# Designing a nanobody against a RelE/StbE family toxin

The target is an addiction module RelE/StbE family toxin from Actinomycetes.

Target sequence: MTYRVEFSPSASRQFRKLDGSARRRIQGAIELLQGEPRPSGAKKLVGGDGEWRVRTGDYRIIYEIHDDVLLVLVLAVGHRREIYQRL

Starting nanobody, numbered sequentially: DVQLVESGGGSVQAGGSLRLSCAASGKLSNDVIMGWFRQAPGKEREGVAAGDSDDGRTYYADSVKGRFTVSLDNAENTVYLQMNSLKPEDTALYYCAALDMKYALLRDEYGIDYWGQGTQVTVSS

Computed backbone of the complex, before any changes:
């Protein structure tokens, strides 16, 4: 079964801001989610409405899984940007 | 809502050690960065150390590297700061801090989400 992927408006804006290598890396990770939306490296986030997160390098992808319509909805993409990274 | 409560502060002579703890209560997610800031009188608050709850990656200010160790207990939602070889310049109010990575990414903003009230560390010579 192959899931289709949609981006939220905010995720689309975040994705467009990335450089070409980052976009390719994230696109590759998203393509894997289409075949398996719950890979072994995925984390189901607590304290929310069932969001999931995968990582690829220093990037995170936050998404929802809608099994009834075979949809992965990407909610956010971004770099690990931590307040302490210049420590 | 999330509350961060620090403990373990106190007074110690130079060269000594202290261990700070910070327990989080409430709906802290399972993808957070927790850490420590400090503020000495008349100075700006500065980052000290932090840990990523997901992969255990740690970060340290240059002034504390080799002397301080941050660690996390994800089961207890607690971050620790082991402070060794303490110096008088380490005297400060130490704050626990937490950043929820889900919310940081969703809002595209990496400001600290939660702050503790602080615990005093005083190092005398």
């Amino acid at each position: 079964m192959t899931y289709r992927v949609e981006f939220s408006p905010s995720a689309s804006r975040q994705f467009r801001k990335l450089d070409g290598s980052a976009r390719r890396r994230i696109q590759g990770a998203i393509e894997l989610l289409q075949g398996e939306p719950r890979p072994s490296g995925a984390k189901k986030l607590v304290g929310g409405d069932g969001e999931w997160r995968v990582r690829t390098g220093d990037y995170r992808i936050i998404y929802e899984i809608h099994d009834d319509v075979l949809l992965v909805l990407v909610l956010a993409v971004g770099h690990r940007r931590e307040i302490y990274q210049r420590l | 809502d999330v509350q961060l409560v620090e403990s373990g502060g106190g007074s110690v002579q130079a060269g000594g050690s202290l261990r700070l703890s910070c327990a989080a209560s409430g709906k802290l997610s399972n993808d957070v960065i927790m850490g420590w800031f400090r503020q000495a009188p008349g100075k700006e608050r500065e980052g000290v150390a932090a840990g990523d709850s997901d992969d255990g990656r740690t970060y340290y200010a240059d002034s504390v590297k080799g002397r301080f160790t941050v660690s996390l207990d994800n089961a207890e939602n607690t971050v620790y700061l082991q402070m060794n070889s303490l110096k008088p310049e380490d005297t400060a109010l130490y704050y626990c801090a937490a950043l929820d990575m889900k919310y940081a990414l969703l809002r595209d903003e990496y400001g600290i989400d939660y702050w503790g009230q602080g615990t005093q560390v005083t190092v005398s010579s």

All structures and binding outcomes here are computed predictions, untested by experiment.

## Mutant 1

The template is the best binder so far, initially the starting nanobody. Is mutating N to Y at position 30 and D to Q at position 52 bad news for predicted binding?

Result: Yes, very bad news. In the template, N30 (CDR1) hydrogen-bonds along target K43, K44 and V46, while D52 (CDR2) forms salt bridges with target R60 and R80. The mutant cannot be placed reliably; added bulk or lost charge could be responsible.

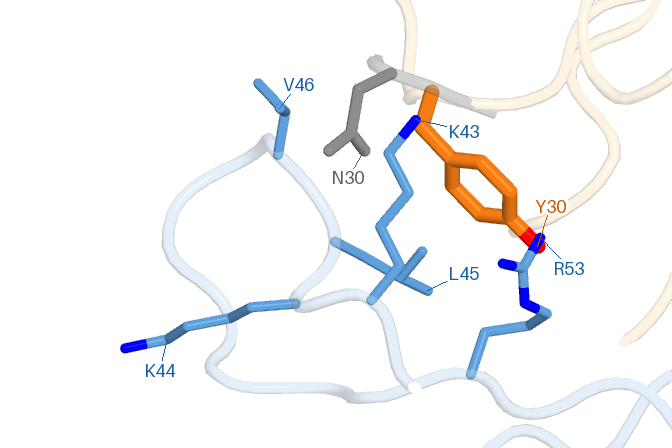
N to Y at position 30 near target K43 and V46, with the old side chain gray, the new orange and target residues blue. In every panel, a dashed line is a polar contact in that particular model; a bond that most other predictions lack is treated as absent in the text.

## Mutant 2

Do N to G at position 30 and Y to L at position 59 (CDR2) leave the target more firmly bound in the prediction?

Result: No, about as firmly. Binder G30 keeps the backbone hydrogen bond to target K43, and neighboring S29 gains one to target V46, perhaps compensating for the missing side chain. Binder L59 loses target R80 and E82 but still touches Y84. The template stays.

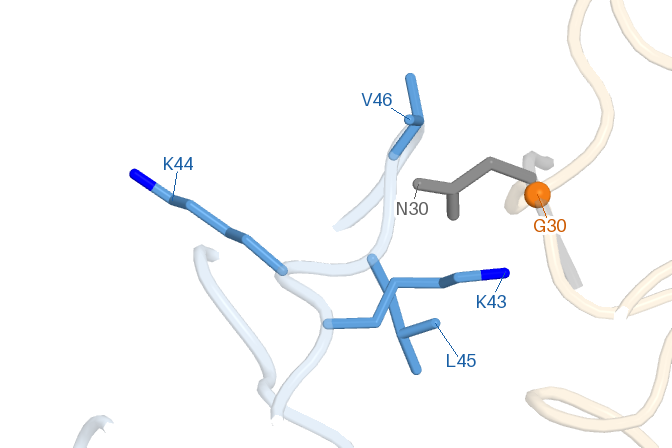
N to G at position 30 near target K43 and V46.

## Mutant 3

What do D to N at position 52 and Y to G at position 59 do to predicted affinity?

Result: They lower it, and the binding mode becomes uncertain. Asparagine resembles aspartate but lacks the charge that suits target R60 and R80. Glycine removes the ring that rested against target E82 and Y84. Either loss could matter.

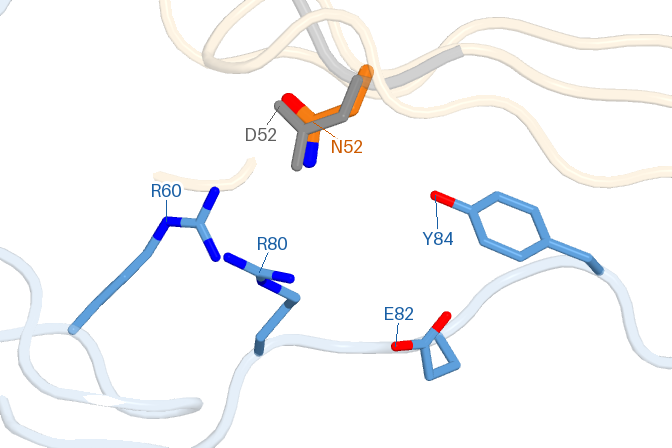
D to N at position 52 near target R60 and R80.

## Mutant 4

Do L to D at position 106 and Y to R at position 110, both in CDR3, improve predicted binding?

Result: No, it declines, with no dependable placement. The template's L106 touches target L75, an unfavorable neighbor for a charge. Its Y110 hydrogen-bonds to the target's H79 backbone and lies against R81, which might repel an arginine.

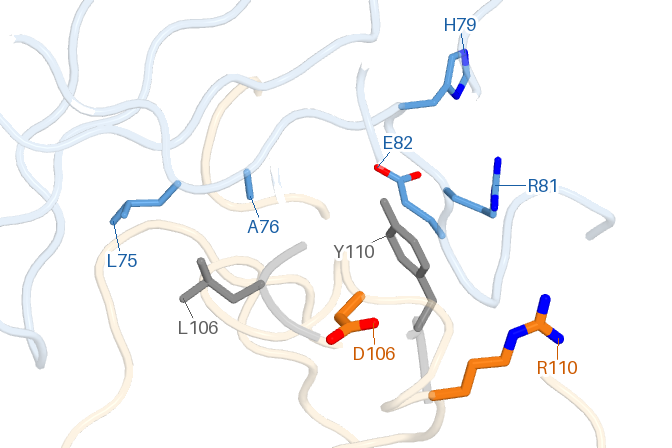
L to D at position 106 and Y to R at position 110, overlaid on the template's pose near target L75 and R81.

## Mutant 5

How does a mutant with R to Y at position 57 (CDR2) and D to Y at position 108 (CDR3) rank in predicted binding?

Result: Level with the template, which stays. Binder Y57 gives up a salt bridge to target D58, but removes a positive charge beside R80 and hydrogen-bonds to R81. Position 108 loses its salt bridge to target K17. Gains and losses may cancel.

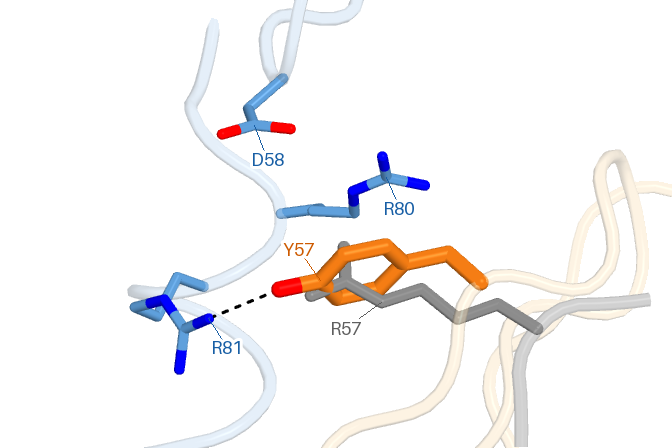
R to Y at position 57 near target D58, R80 and R81.

## Mutant 6

Are R to S at position 57 and L to S at position 106 bad news for predicted binding?

Result: Yes, bad news, and the pose is uncertain. The template's R57 and L106 lie against target R80 and L75, respectively. Serine may be too small to replace either contact.

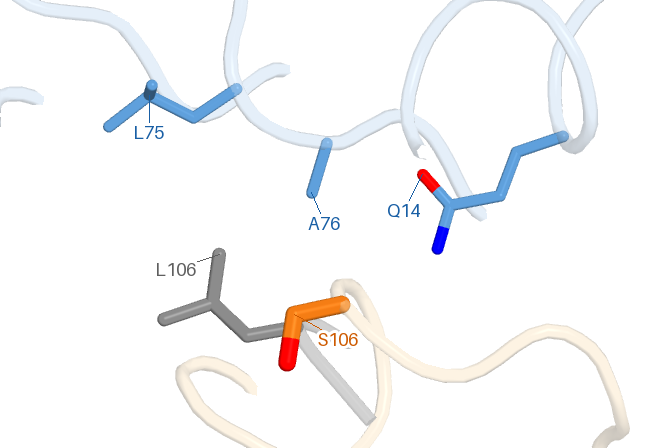
L to S at position 106 near target L75 and A76.

## Mutant 7

Do N to D at position 30 and D to Q at position 31 (CDR1) give a firmer predicted hold on the target?

Result: No, a weaker one. Binder D30 gains a salt bridge to target K43 but loses asparagine's backbone contacts. Binder Q31 touches target L45 instead of pairing with R53 and R60. Shifting the negative charge by one position appears a poor trade.

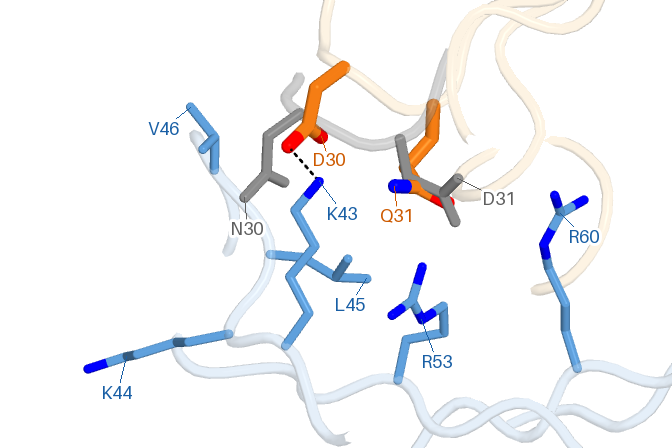
N to D at position 30 and D to Q at position 31 near target K43, R53 and R60.

## Mutant 8

What do R to S at position 57 and L to P at position 106 do to predicted affinity?

Result: They lower it sharply, leaving no trustworthy pose. Only position 106 differs from mutant 6, so proline accounts for the steeper fall. Its constrained backbone may distort CDR3 where leucine met target L75.

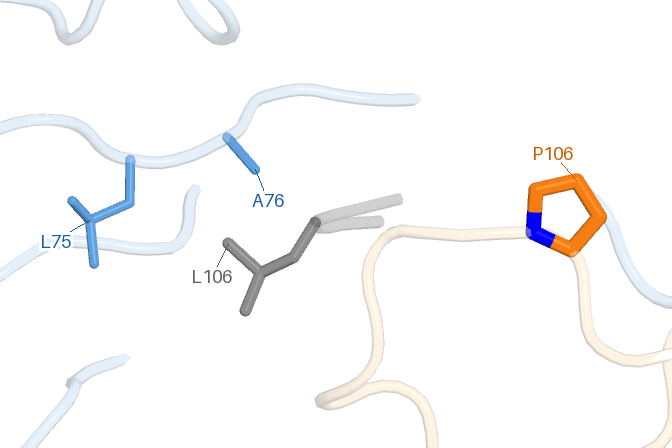
L to P at position 106, overlaid on the template's pose near target L75 and A76.

## Mutant 9

Does predicted binding improve with D to N at position 52 and D to Y at position 54?

Result: No, it declines, and the placement is unreliable. The template's D54, also in CDR2, pairs with target K43, R53 and R55. Neutralizing it along with D52 probably leaves this positive surface poorly matched.

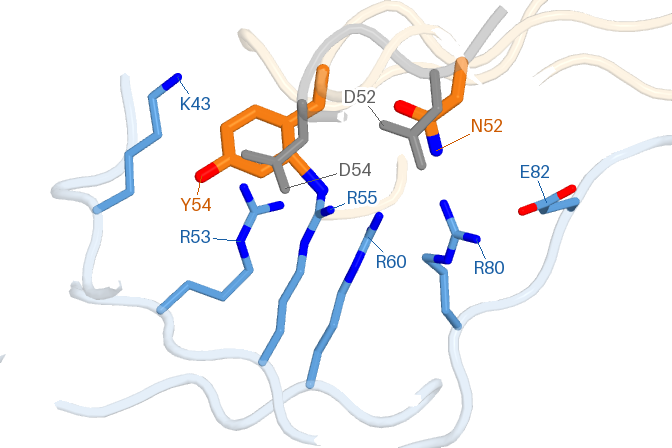
D to N at position 52 and D to Y at position 54 near target R53, R55, R60 and R80.

## Mutant 10

Where do D to I at position 52 and D to L at position 54 put the binder in predicted binding?

Result: Far below the template, without a credible pose. The same salt bridges are forfeited as in mutant 9, but these hydrocarbon side chains cannot even hydrogen-bond to the target's arginines, which may explain the larger drop.

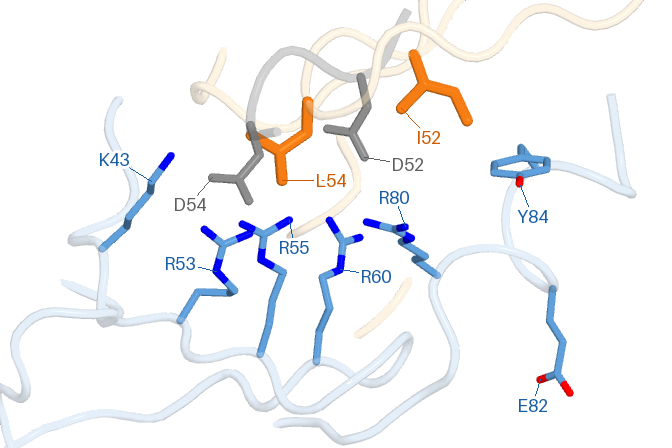
D to I at position 52 and D to L at position 54 near target R53, R55, R60 and R80.

## Mutant 11

Are K to R at position 102 and L to K at position 105, both in CDR3, bad news for predicted binding?

Result: No, good news, and this becomes the template. Binder K102 paired with target E51, whereas R102 only grazes that region. Position 105 leaves target Q14, R60, I62 and G78 to form salt bridges with D49 and E51, its charge plausibly suiting these acids. Binder L106 loses target L75, which K105 now touches.

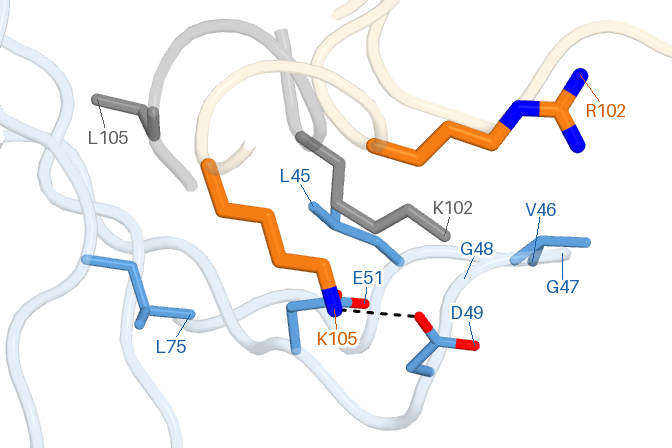
K to R at position 102 and L to K at position 105 near target D49 and E51, with the old binder overlaid on the new pose.

## Mutant 12

With Y to F at position 110 and D to V at position 113 (CDR3), is the target predicted to be held more firmly?

Result: Yes, more firmly, and both mutations carry forward. The template's Y110 touched only target G78. F110 nestles among target R60, I62, A76, V77, G78 and E82, perhaps burying more easily without a hydroxyl. Binder D113 had no stable partner, while V113 rests against target R86. Either mutation may contribute.

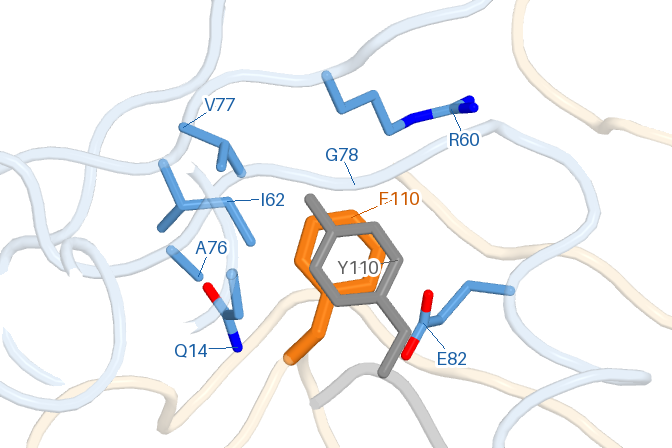
Y to F at position 110 near target I62, A76 and V77, with the old binder overlaid on the new pose.

## Mutant 13

What do D to Y at position 54 and R to Q at position 102 do to predicted affinity?

Result: They lower it. Binder Y54 hydrogen-bonds to target R55 but cannot replace the salt bridges to K43, R53 and R55. Position 102 trades target G47 and G48 for a backbone bond to V46. The binder shifts and its N30 loses hydrogen bonds, probably adding to the cost.

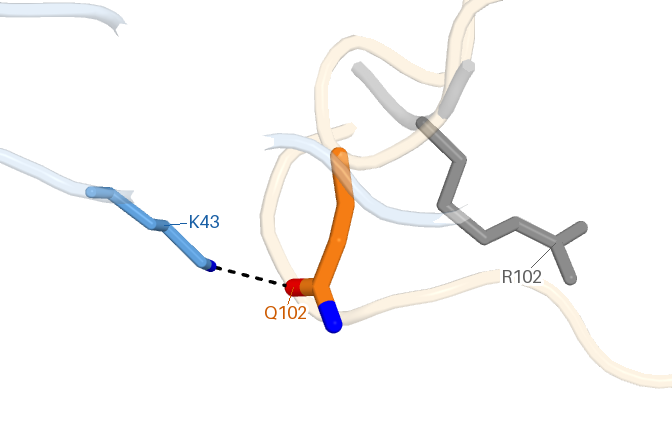
R to Q at position 102, with target K43 shown and the old binder overlaid on the new pose.

## Mutant 14

Does predicted binding improve with S to T at position 29 (CDR1) and Y to W at position 59?

Result: Yes, it improves, giving a new template. Binder S29 merely brushed target V46, whereas T29 hydrogen-bonds to its backbone. Binder W59 keeps contact with target R80 and R81 and trades a hydrogen bond to R80 for one to Y84. Its broader ring also lies against Y84, probably covering this patch better.

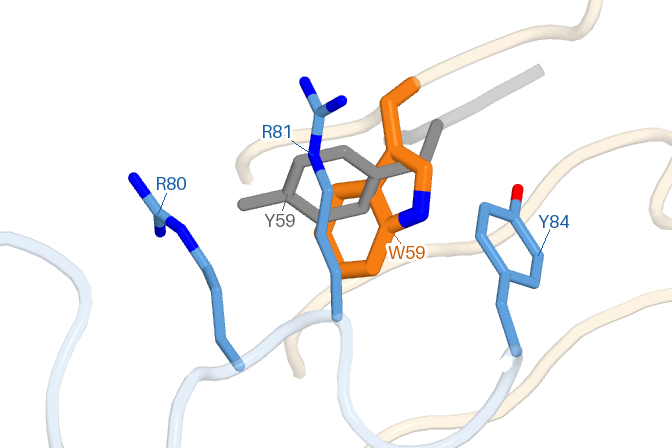
Y to W at position 59 near target R80, R81 and Y84.

## Mutant 15

How does a mutant with W to Y at position 59 and A to R at position 104 (CDR3) rank in predicted binding?

Result: Far below the template. The binder shifts, and its Y59 retains only target R81. Binder A104 sat against target L75, but R104 finds no stable partner. That nonpolar spot may not accommodate a long, charged side chain, though the tryptophan is lost too.

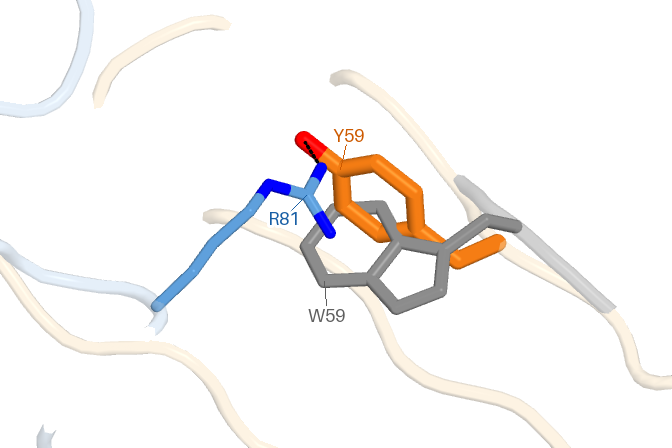
W to Y at position 59 near target R81, with the old binder overlaid on the new pose.

## Mutant 16

Are D to R at position 31 and R to L at position 102 bad news for predicted binding?

Result: Yes, very bad news. Binder D31 paired with target R53 and R60, which probably repel R31; it hardly reaches the target. Binder L102 touches target E51 but loses the hydrogen bond to the G47 backbone and the contacts along that loop.

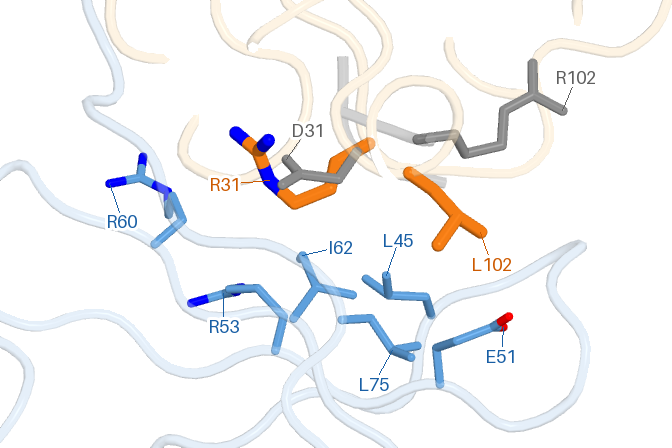
D to R at position 31 and R to L at position 102 near target E51, R53 and R60, with the old binder overlaid on the new pose.

## Mutant 17

Do W to Y at position 59 and Y to T at position 103 (CDR3) leave the target more firmly bound in the prediction?

Result: No, far less firmly. Binder Y59 still meets target R80 and Y84 but loses R81. Binder T103 contacts target E51 and L75 but lacks tyrosine's hydrogen bond to the G47 backbone. These modest changes do not fully explain so large a fall.

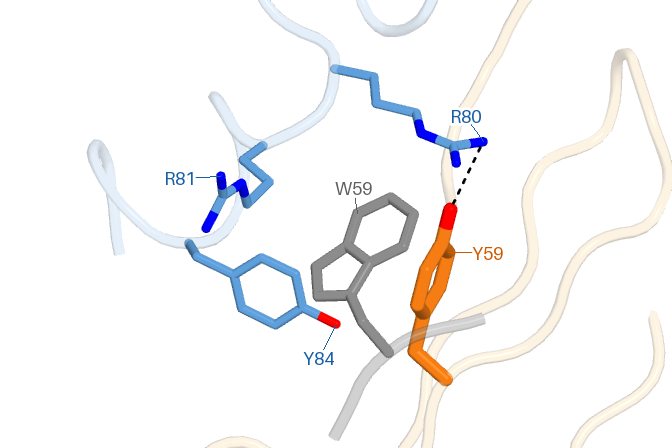
W to Y at position 59 near target R80, R81 and Y84.

## The best design

Mutant 14 is best overall, with a confidently modelled interface and far better predicted binding than the start. Its mutations, accumulated from mutants 11, 12 and 14, are T29, W59, R102, K105, F110 and V113.

Final sequence: DVQLVESGGGSVQAGGSLRLSCAASGKLTNDVIMGWFRQAPGKEREGVAAGDSDDGRTWYADSVKGRFTVSLDNAENTVYLQMNSLKPEDTALYYCAALDMRYAKLRDEFGIVYWGQGTQVTVSS

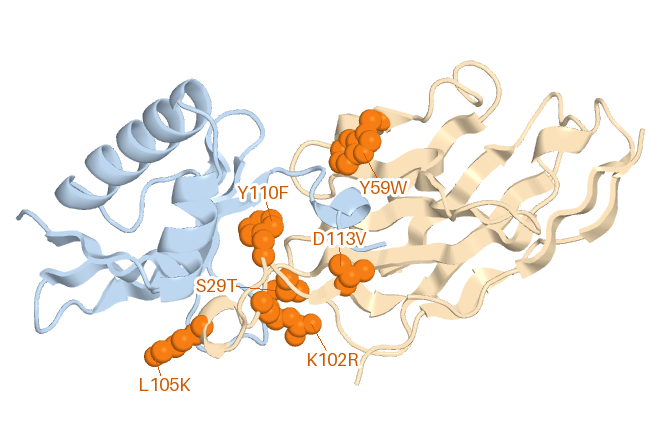
The final complex, with the target pale blue, the binder pale orange and side chains that differ from the start as orange spheres.

## What this target wants

Because mutations came in pairs, individual preferences are inferences. The predictions favor aspartates at binder positions 31, 52, 54 and 55, facing target K43, R53, R55, R60 and R80. Every mutant replacing D31, D52 or D54 fares worse; D55 is untested.

They also favor aromatic rings: binder W59 against target R80, R81 and Y84, F110 by target I62 and A76 to G78, and framework F37 against target I83, Y84 and L87. Nonpolar V113 suits its place against target R86.

Binder T29, N30, R102 and Y103 supply hydrogen bonds to the backbone of the target's K43 to G47 loop. A small residue at binder position 104 fits against target L75, and positive K105 finds an acidic partner, target E64 in the final model.

The predictions argue against neutralizing or reversing the binder's acidic cluster, placing arginine at position 104, shrinking its aromatics at 59 and 103, or putting proline at 106.